A minibinder against a SnoaL-like protein from Chaetothyriales

The surface covered by the binder is made of two helical stretches of the target and a neighbouring loop. It offers aromatic and aliphatic side chains, small alanines and glycine, and a scattering of polar groups. The target is a SnoaL-like domain-containing protein from Chaetothyriales, possibly one domain of a longer chain, and the binder is a helical miniprotein of 72 residues.

Target sequence: MSPLRDQILKTAQGYLDGLNDPGPDAAGVIALRTPDCTQRILPQNLQQPVHTNESYQAFMGAGSKLMVKPPKFAFDSEPLVDEHARKVVLHMLGKGESPSGPYNNEYFIILSTTDDGTKIKEVVEFLDSRAFTALIETFTKLTQESAAQS

Starting binder: GKLPERIKNLVILIASQNGLDPEDMIEKLAAAEDSGALVRALRELADKSENETMKKILRDLADYLEEKERRR

Here is the predicted structure of the unmutated complex.
């Protein structure tokens, strides 16, 4: 196995580790990223903006604080590396607990790395939009109920 | 009253999903001292959003909080 392929796999593992140990300000979710890294969240009908590191960190941090148990992520299959393209495809599962019960989501993610494979310069994330939308609705409903009880 | 943390995090989440500056919204929310200030911040965020579904959610929440205060 080539040193570049090994480095890309190491970077993919670091990406997963950062999602699972983000820290109090969710800095771990943007670990290993270049300063100009972008995150896309698909499918397109979710109308998500292209995220910067700052906006993605804020998005993930706020979401985590609204959960009962923040999601933990795992690869569901071996990462698929195209070292010539500097890309790795991840099949991931996310499992957590929302205020309305269990939250489960499933992802295909393409990480694009720098030429030496050590940093991430682009993330394209395709997720289960039904699960995503239901979670946002749960957060909104809970917030309305909390305001009514004050 | 103090701004509930849950509402702050929801606003940050929605701002980041709509390409709005979460740090600007965080600053406004951190300065909010009552539900009136929170209602204004939610409406400002809704006005800046280009996502019609999110605009409606934010406006409905603002309207809900405002109606609750009127009944006190």
């Amino acid at each position: 196995m080539s040193p570049l392929r090994d480095q890309i796999l190491k970077t993919a593992q670091g990406y997963l580790d950062g999602l699972n140990d983000p820290g109090p300000d969710a800095a771990g979710v943007i670990a290993l990223r270049t300063p100009d890294c972008t995150q896309r969240i698909l499918p397109q009908n979710l109308q998500q903006p292209v995220h910067t590191n700052e906006s993605y960190q804020a998005f993930m941090g706020a979401g985590s604080k609204l959960m009962v148990k923040p999601p933990k992520f795992a690869f569901d299959s071996e990462p698929l590396v195209d070292e010539h393209a500097r890309k790795v495809v991840l099949h991931m599962l996310g499992k957590g607990e929302s205020p309305s019960g269990p939250y489960n989501n499933e992802y295909f993610i393409i990480l694009s790395t720098t030429d030496d494979g050590t940093k991430i310069k682009e993330v394209v994330e395709f997720l289960d939009s039904r699960a995503f939308t239901a979670l946002i609705e749960t957060f909104t409903k809970l917030t309305q109920e909390s305001a009514a009880q004050s | 009253g103090k701004l509930p943390e849950r509402i702050k995090n929801l606003v940050i989440l929605i701002a980041s999903q709509n390409g709005l500056d979460p740090e600007d919204m965080i600053e406004k929310l951190a300065a909010a001292e009552d539900s009136g200030a929170l209602v204004r911040a939610l409406r400002e965020l809704a006005d800046k959003s280009e996502n019609e579904t999110m605009k409606k959610i934010l406006r409905d929440l603002a309207d809900y909080l405002e109606e609750k205060e009127r009944r006190r």

All structures and effects here come from a prediction model, and real binding may differ. Each trial edits the binder and is compared with the best design so far, initially the starting binder, which has no reliable placement on the target.

Trial 1 makes N18Y in the binder's first helix and is expected to make little difference. Neither asparagine nor the larger aromatic tyrosine yields a dependable pose, so there are no contacts to compare. The edit is dropped.

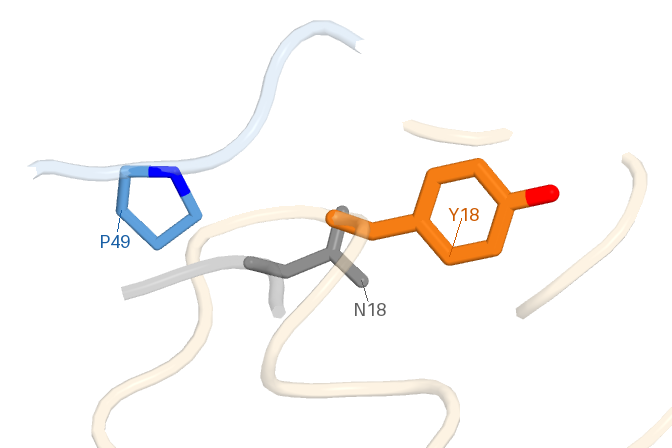
N18Y near target P49, with the old side chain gray, the new one orange and target residues blue. The close-ups each come from a single predicted structure, whose polar contacts are dashed; the text counts only contacts that most of the models share.

Trial 2, R6I in the same helix, is expected to help. The binder now settles into a pose, with I6 against target T143 and S146. A compact nonpolar side chain probably lies against this helix more readily than a long, charged arginine. The edit is kept.

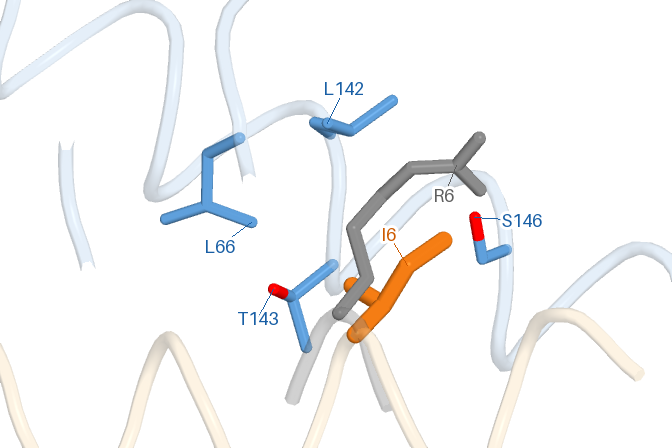
R6I with target L66, L142, T143 and S146.

Trial 3 combines G19I, P22L and E23Y, which together are expected to hurt badly. Binder G19, in a loop, had grazed target P49, and P22, in the second helix, had grazed target A58, while E23 had no lasting partner. With larger side chains at all three positions the pose becomes unreliable, and the set is discarded.

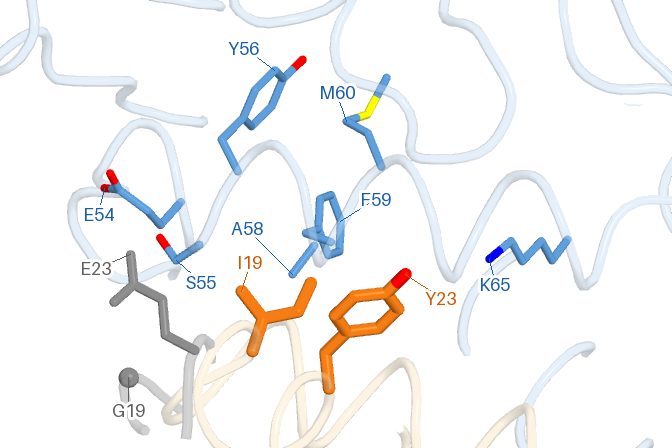
E23Y and G19I with target E54, S55, A58 and F59.

In trial 4, L10D is expected to hurt severely. The first-helix leucine had rested on target F139 and T143, and aspartate leaves no convincing pose. Burying a negative charge beside a phenylalanine ring is a likely cause. Leucine stays.

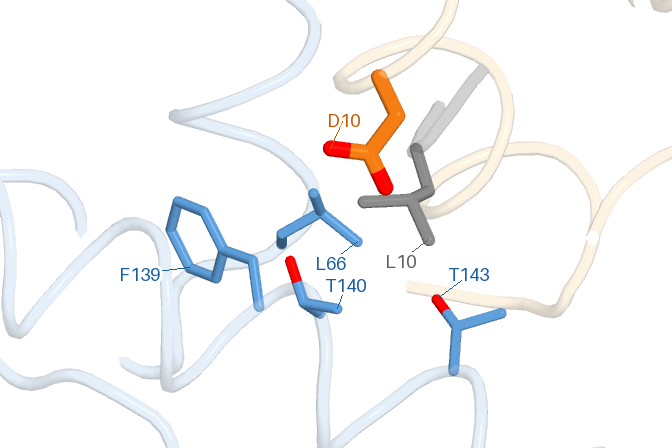
L10D with target L66, F139, T140 and T143.

Trial 5 joins N9I, I12L, P22V and K68A, and is expected to hurt greatly. Binder N9 had lain against target A62, K65 and L66, I12 against target A58 and A62, and P22 just within reach of A58. Binder K68 had hydrogen-bonded to the backbone of target S150. The pose is lost, no single edit can be blamed, and none is kept.

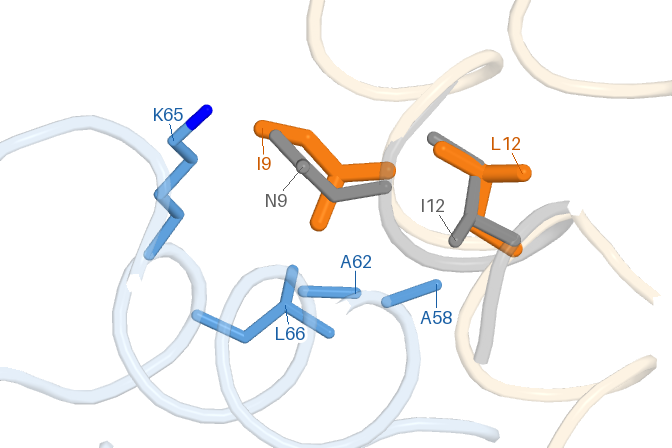
N9I and I12L with target A58, A62, K65 and L66.

Y64R, in trial 6, is expected to help. This fourth-helix tyrosine had only brushed target A147 and A148, whereas arginine hydrogen-bonds to target T143. Its reach and hydrogen-bond donors plausibly suit this polar stretch. Binder L3 takes over packing on T143 from I6 and L10, P22 settles onto target A58, and K68 bonds to the backbone of target S146. R64 is carried forward.

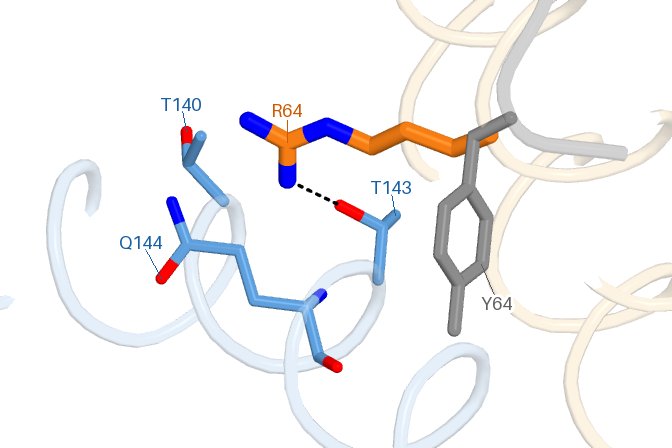
Y64R with target T140, T143 and Q144.

Trial 7 brings I12T, Q17L, K68H and R71V, with no clear change expected. Binder T12 keeps the isoleucine's partners, and L17 adds target F132 and I136 and a backbone hydrogen bond to target Q48. However, binder positions 64 and 68 lose their hydrogen bonds, and positions 22 and 71 lose contact. Gains and losses may cancel, and the set is left behind.

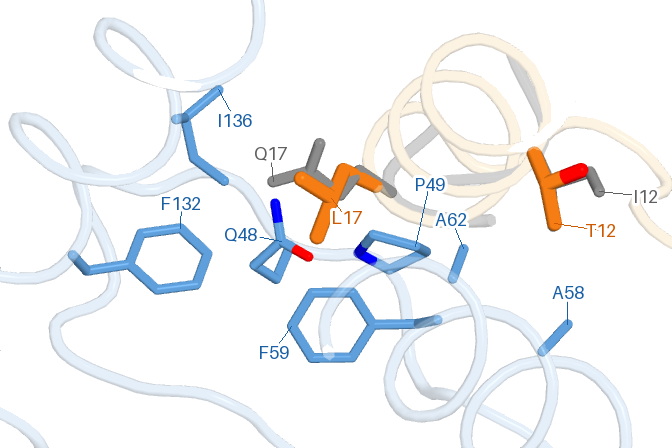
Q17L and I12T with target Q48, A58, F59, F132 and I136.

For R71H, trial 8, the expected effect is negligible. The arginine had only skimmed target A147, A148 and S150, and histidine makes no lasting contact. Binder K68 also loses its bond to target S146, suggesting that this end of the fourth helix tolerates some change. R71 remains.

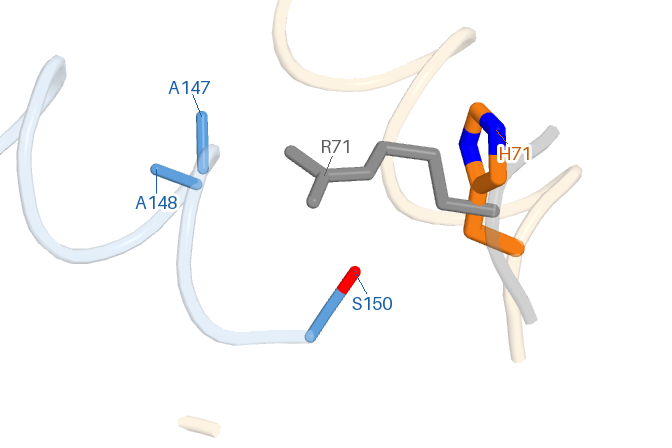
R71H with target A147, A148 and S150.

Trial 9 tests G19L alone, and it is expected to hurt badly. The glycine had been just touching target P49, and with leucine there is no trustworthy pose. As the variant containing G19I also suggests, this loop may lack room for a side chain or need backbone angles that favor glycine. G19 is retained.

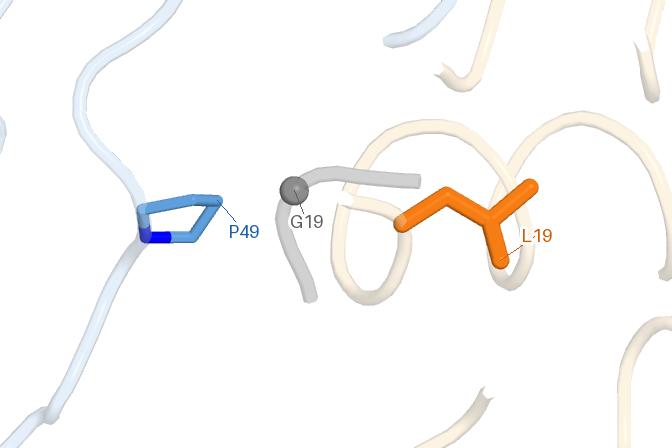
G19L beside target P49.

P22V on its own, in trial 10, is expected to help. Proline had packed against target S55 and A58, while valine keeps only A58, so the contacts do not explain the gain. The edit is adopted, although it earlier belonged to a rejected set.

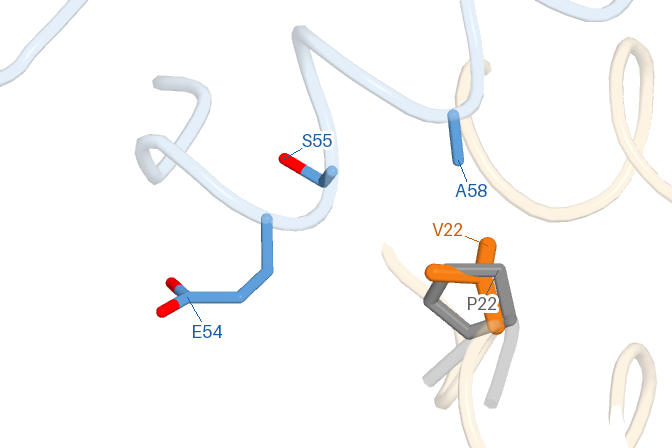
P22V with target E54, S55 and A58.

Trial 11 makes L3I, S16E and Q17N, and is expected to hurt sharply. Binder L3 had covered target T143, S146 and A147, while S16 and Q17 both lay on target F59, with Q17 also meeting Q48. No reliable pose survives. Glutamate next to the F59 ring is a possible cause, though it is not tested alone. All three edits are dropped.

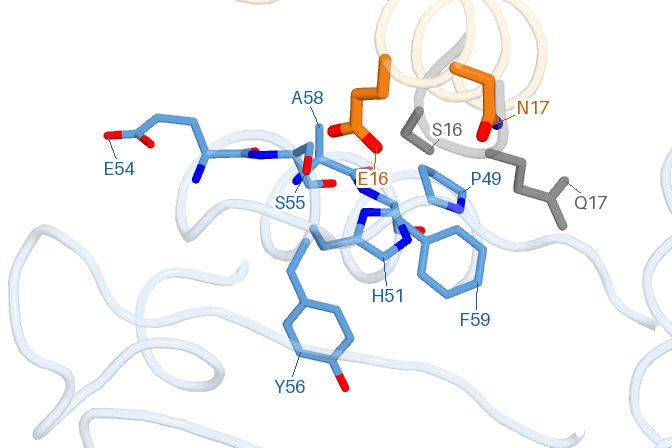
Q17N and S16E with target P49, H51, S55 and F59.

Trial 12 returns to L10D, which is again expected to hurt severely. Leucine now sits on target F139 and T140, and aspartate once more undoes the pose. The intervening edits have not made this site tolerant of a carboxylate, so leucine stays.

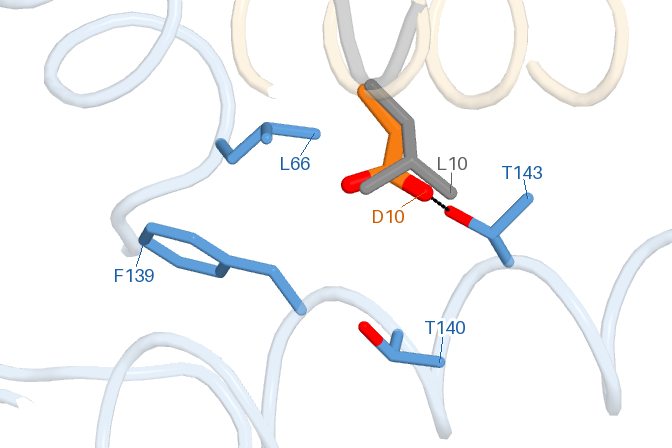
L10D with target L66, F139, T140 and T143.

Together, the L10H, L13I and Q17F edits of trial 13 are expected to hurt greatly. Binder H10 leaves target F139 and T140 for L66, L142 and T143, hydrogen-bonding to T143. Binder I13 adds target G63 and L66, and F17 spreads onto target F132, L135, I136 and F139. The binder shifts, and its L3 and I6 lose contacts. The new packing may come at the expense of the overall fit, and the set is rejected.

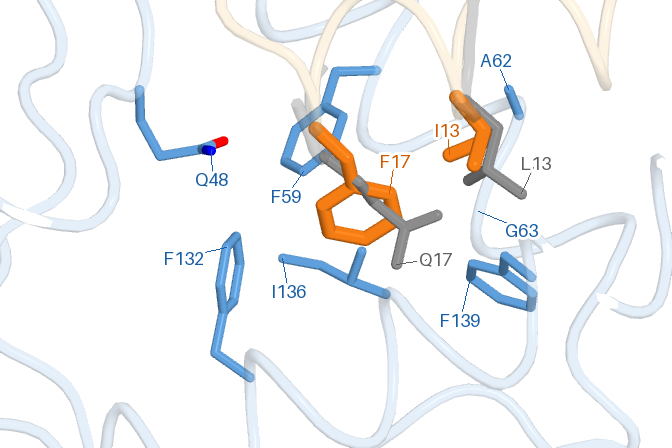
Q17F and L13I with target Q48, F59, F132, I136 and F139.

Trial 14 pairs L13F with K68A and is expected to help. Binder F13 keeps the leucine's contacts with target F59, A62 and F139 and also reaches G63 and I136. Alanine gives up the lysine's packing on target S150 and just brushes A147. The ring may fill the nonpolar patch more fully, though the two effects cannot be separated. Both edits are kept.

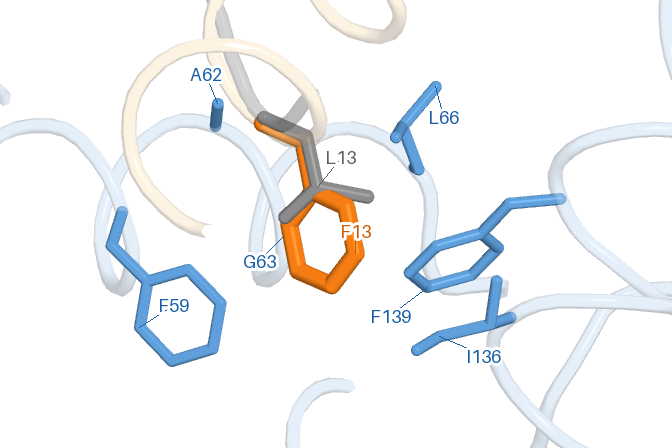
L13F with target F59, A62, G63, I136 and F139.

In trial 15, F13I, E23K and I57L are jointly expected to help. Binder I13 holds the same patch except for target I136, and position 57 has no lasting target contact before or after. Binder K23 packs against target E54, which glutamate had scarcely reached, plausibly replacing repulsion with attraction. Binder S16 gains hydrogen bonds to target H51 and the S55 backbone, and I6 reaches target L66. All three edits go forward, with the credit shared.

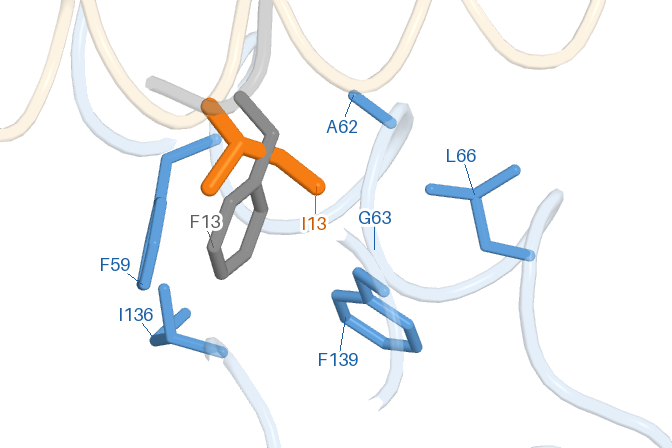
F13I with target F59, A62, G63, I136 and F139.

L65V, in trial 16, is expected to hurt. Neither side chain steadily touches the target, so the interface offers no explanation. Valine is smaller and less suited to helices, and may weaken the binder's own fold. L65 is retained.

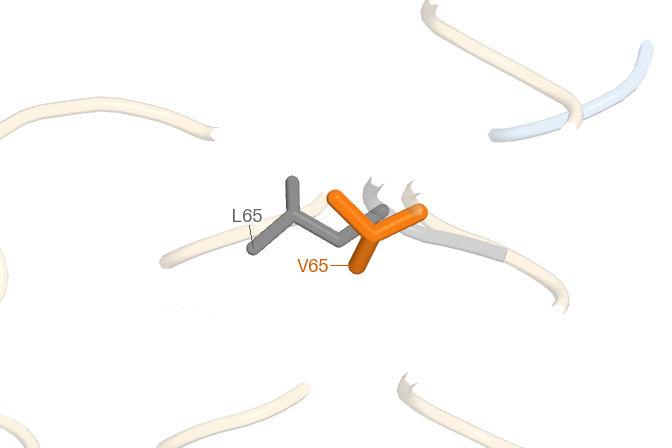
L65V, with no target residue close enough to be drawn.

Trial 17 combines E5V, L10F and Q17F, and is expected to hurt. Binder position 5 loses a faint contact with target K65, while F10 adds target T143 and F17 adds target F132. Meanwhile, binder L3 comes off T143 and R64 off target Q144. The added rings may displace useful neighbouring contacts, and the set is discarded.

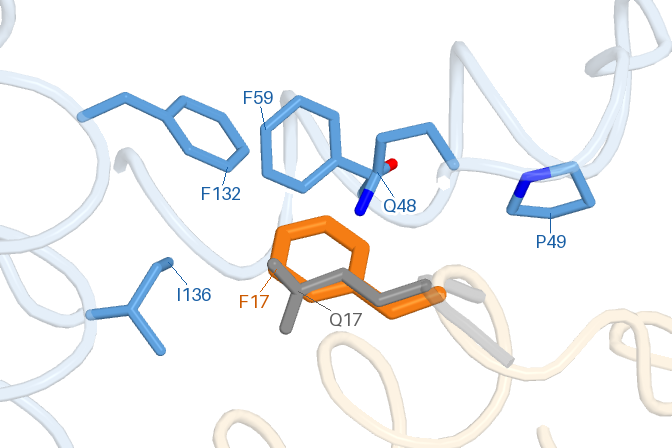
Q17F with target Q48, F59, F132 and I136.

Trial 18 makes L3N, L10G, I13F and Q17V, a combination expected to help. Binder N3 loses the leucine's contacts, and G10 only grazes target L66 and T143. Binder F13 trades target A62 for I136, while V17 leaves I136, stays on target F59 and hydrogen-bonds through its backbone to target Q48. Binder I6 and I7 gain target S146, and I7 also A147, although I6 leaves L66 and S16 loses its hydrogen bonds. Smaller side chains may let the helix seat differently around F13. All four edits are kept.

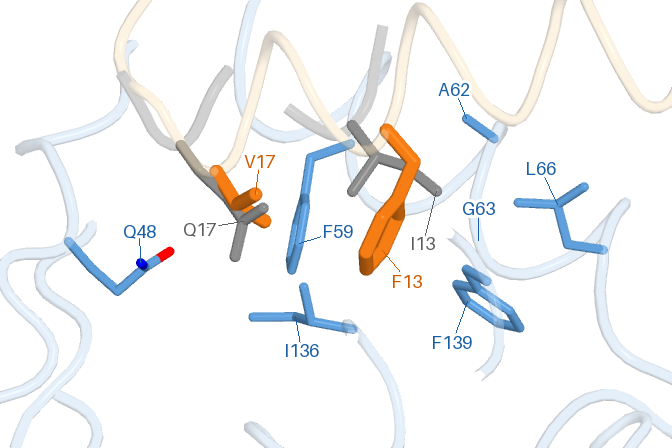
I13F and Q17V with target Q48, F59, G63, I136 and F139.

This design is the best overall, with a confidently predicted interface and an expected fit far better than the start. It carries L3N, R6I, L10G, L13F, Q17V, P22V, E23K, I57L, Y64R and K68A.

Final binder: GKNPEIIKNGVIFIASVNGLDVKDMIEKLAAAEDSGALVRALRELADKSENETMKKLLRDLADRLEEAERRR

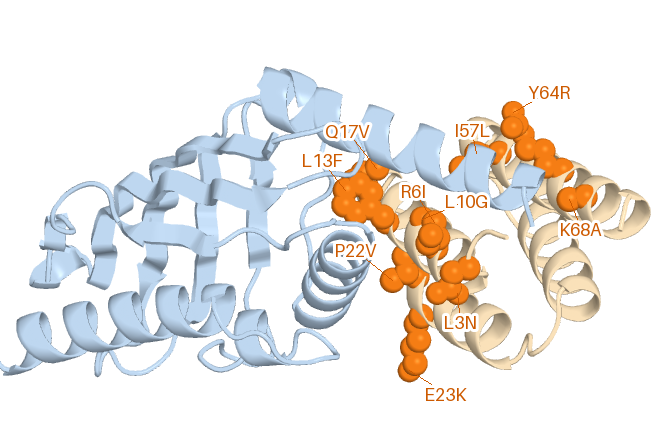
The final complex, with the target pale blue, the binder pale orange and side chains that differ from the start as orange spheres.

The predictions favor a largely nonpolar first helix on this target. Binder position 13 suits phenylalanine or isoleucine among target F59, G63 and F139, flanked by I12 on target A58 and A62 and I14 on target T140. Isoleucines at binder positions 6 and 7 cover target L142, S146 and A147. Binder N9 lies by target K65 and L66, and the modest side chains of S16 and V17 meet target F59.

Around that core, the predictions favor valine at binder position 22 and, less certainly, lysine at 23 facing target E54. In the fourth helix, binder L57 and L61 pack on target Q144, and R64 supplies packing and a hydrogen bond to its backbone, while binder A68 and R72 meet target S150. They argue against aspartate at binder position 10, where leucine and glycine both appear in favored designs, and against a bulky replacement for G19 or valine in place of L65. Phenylalanine at 17 is also suspect, although it appears only alongside other edits.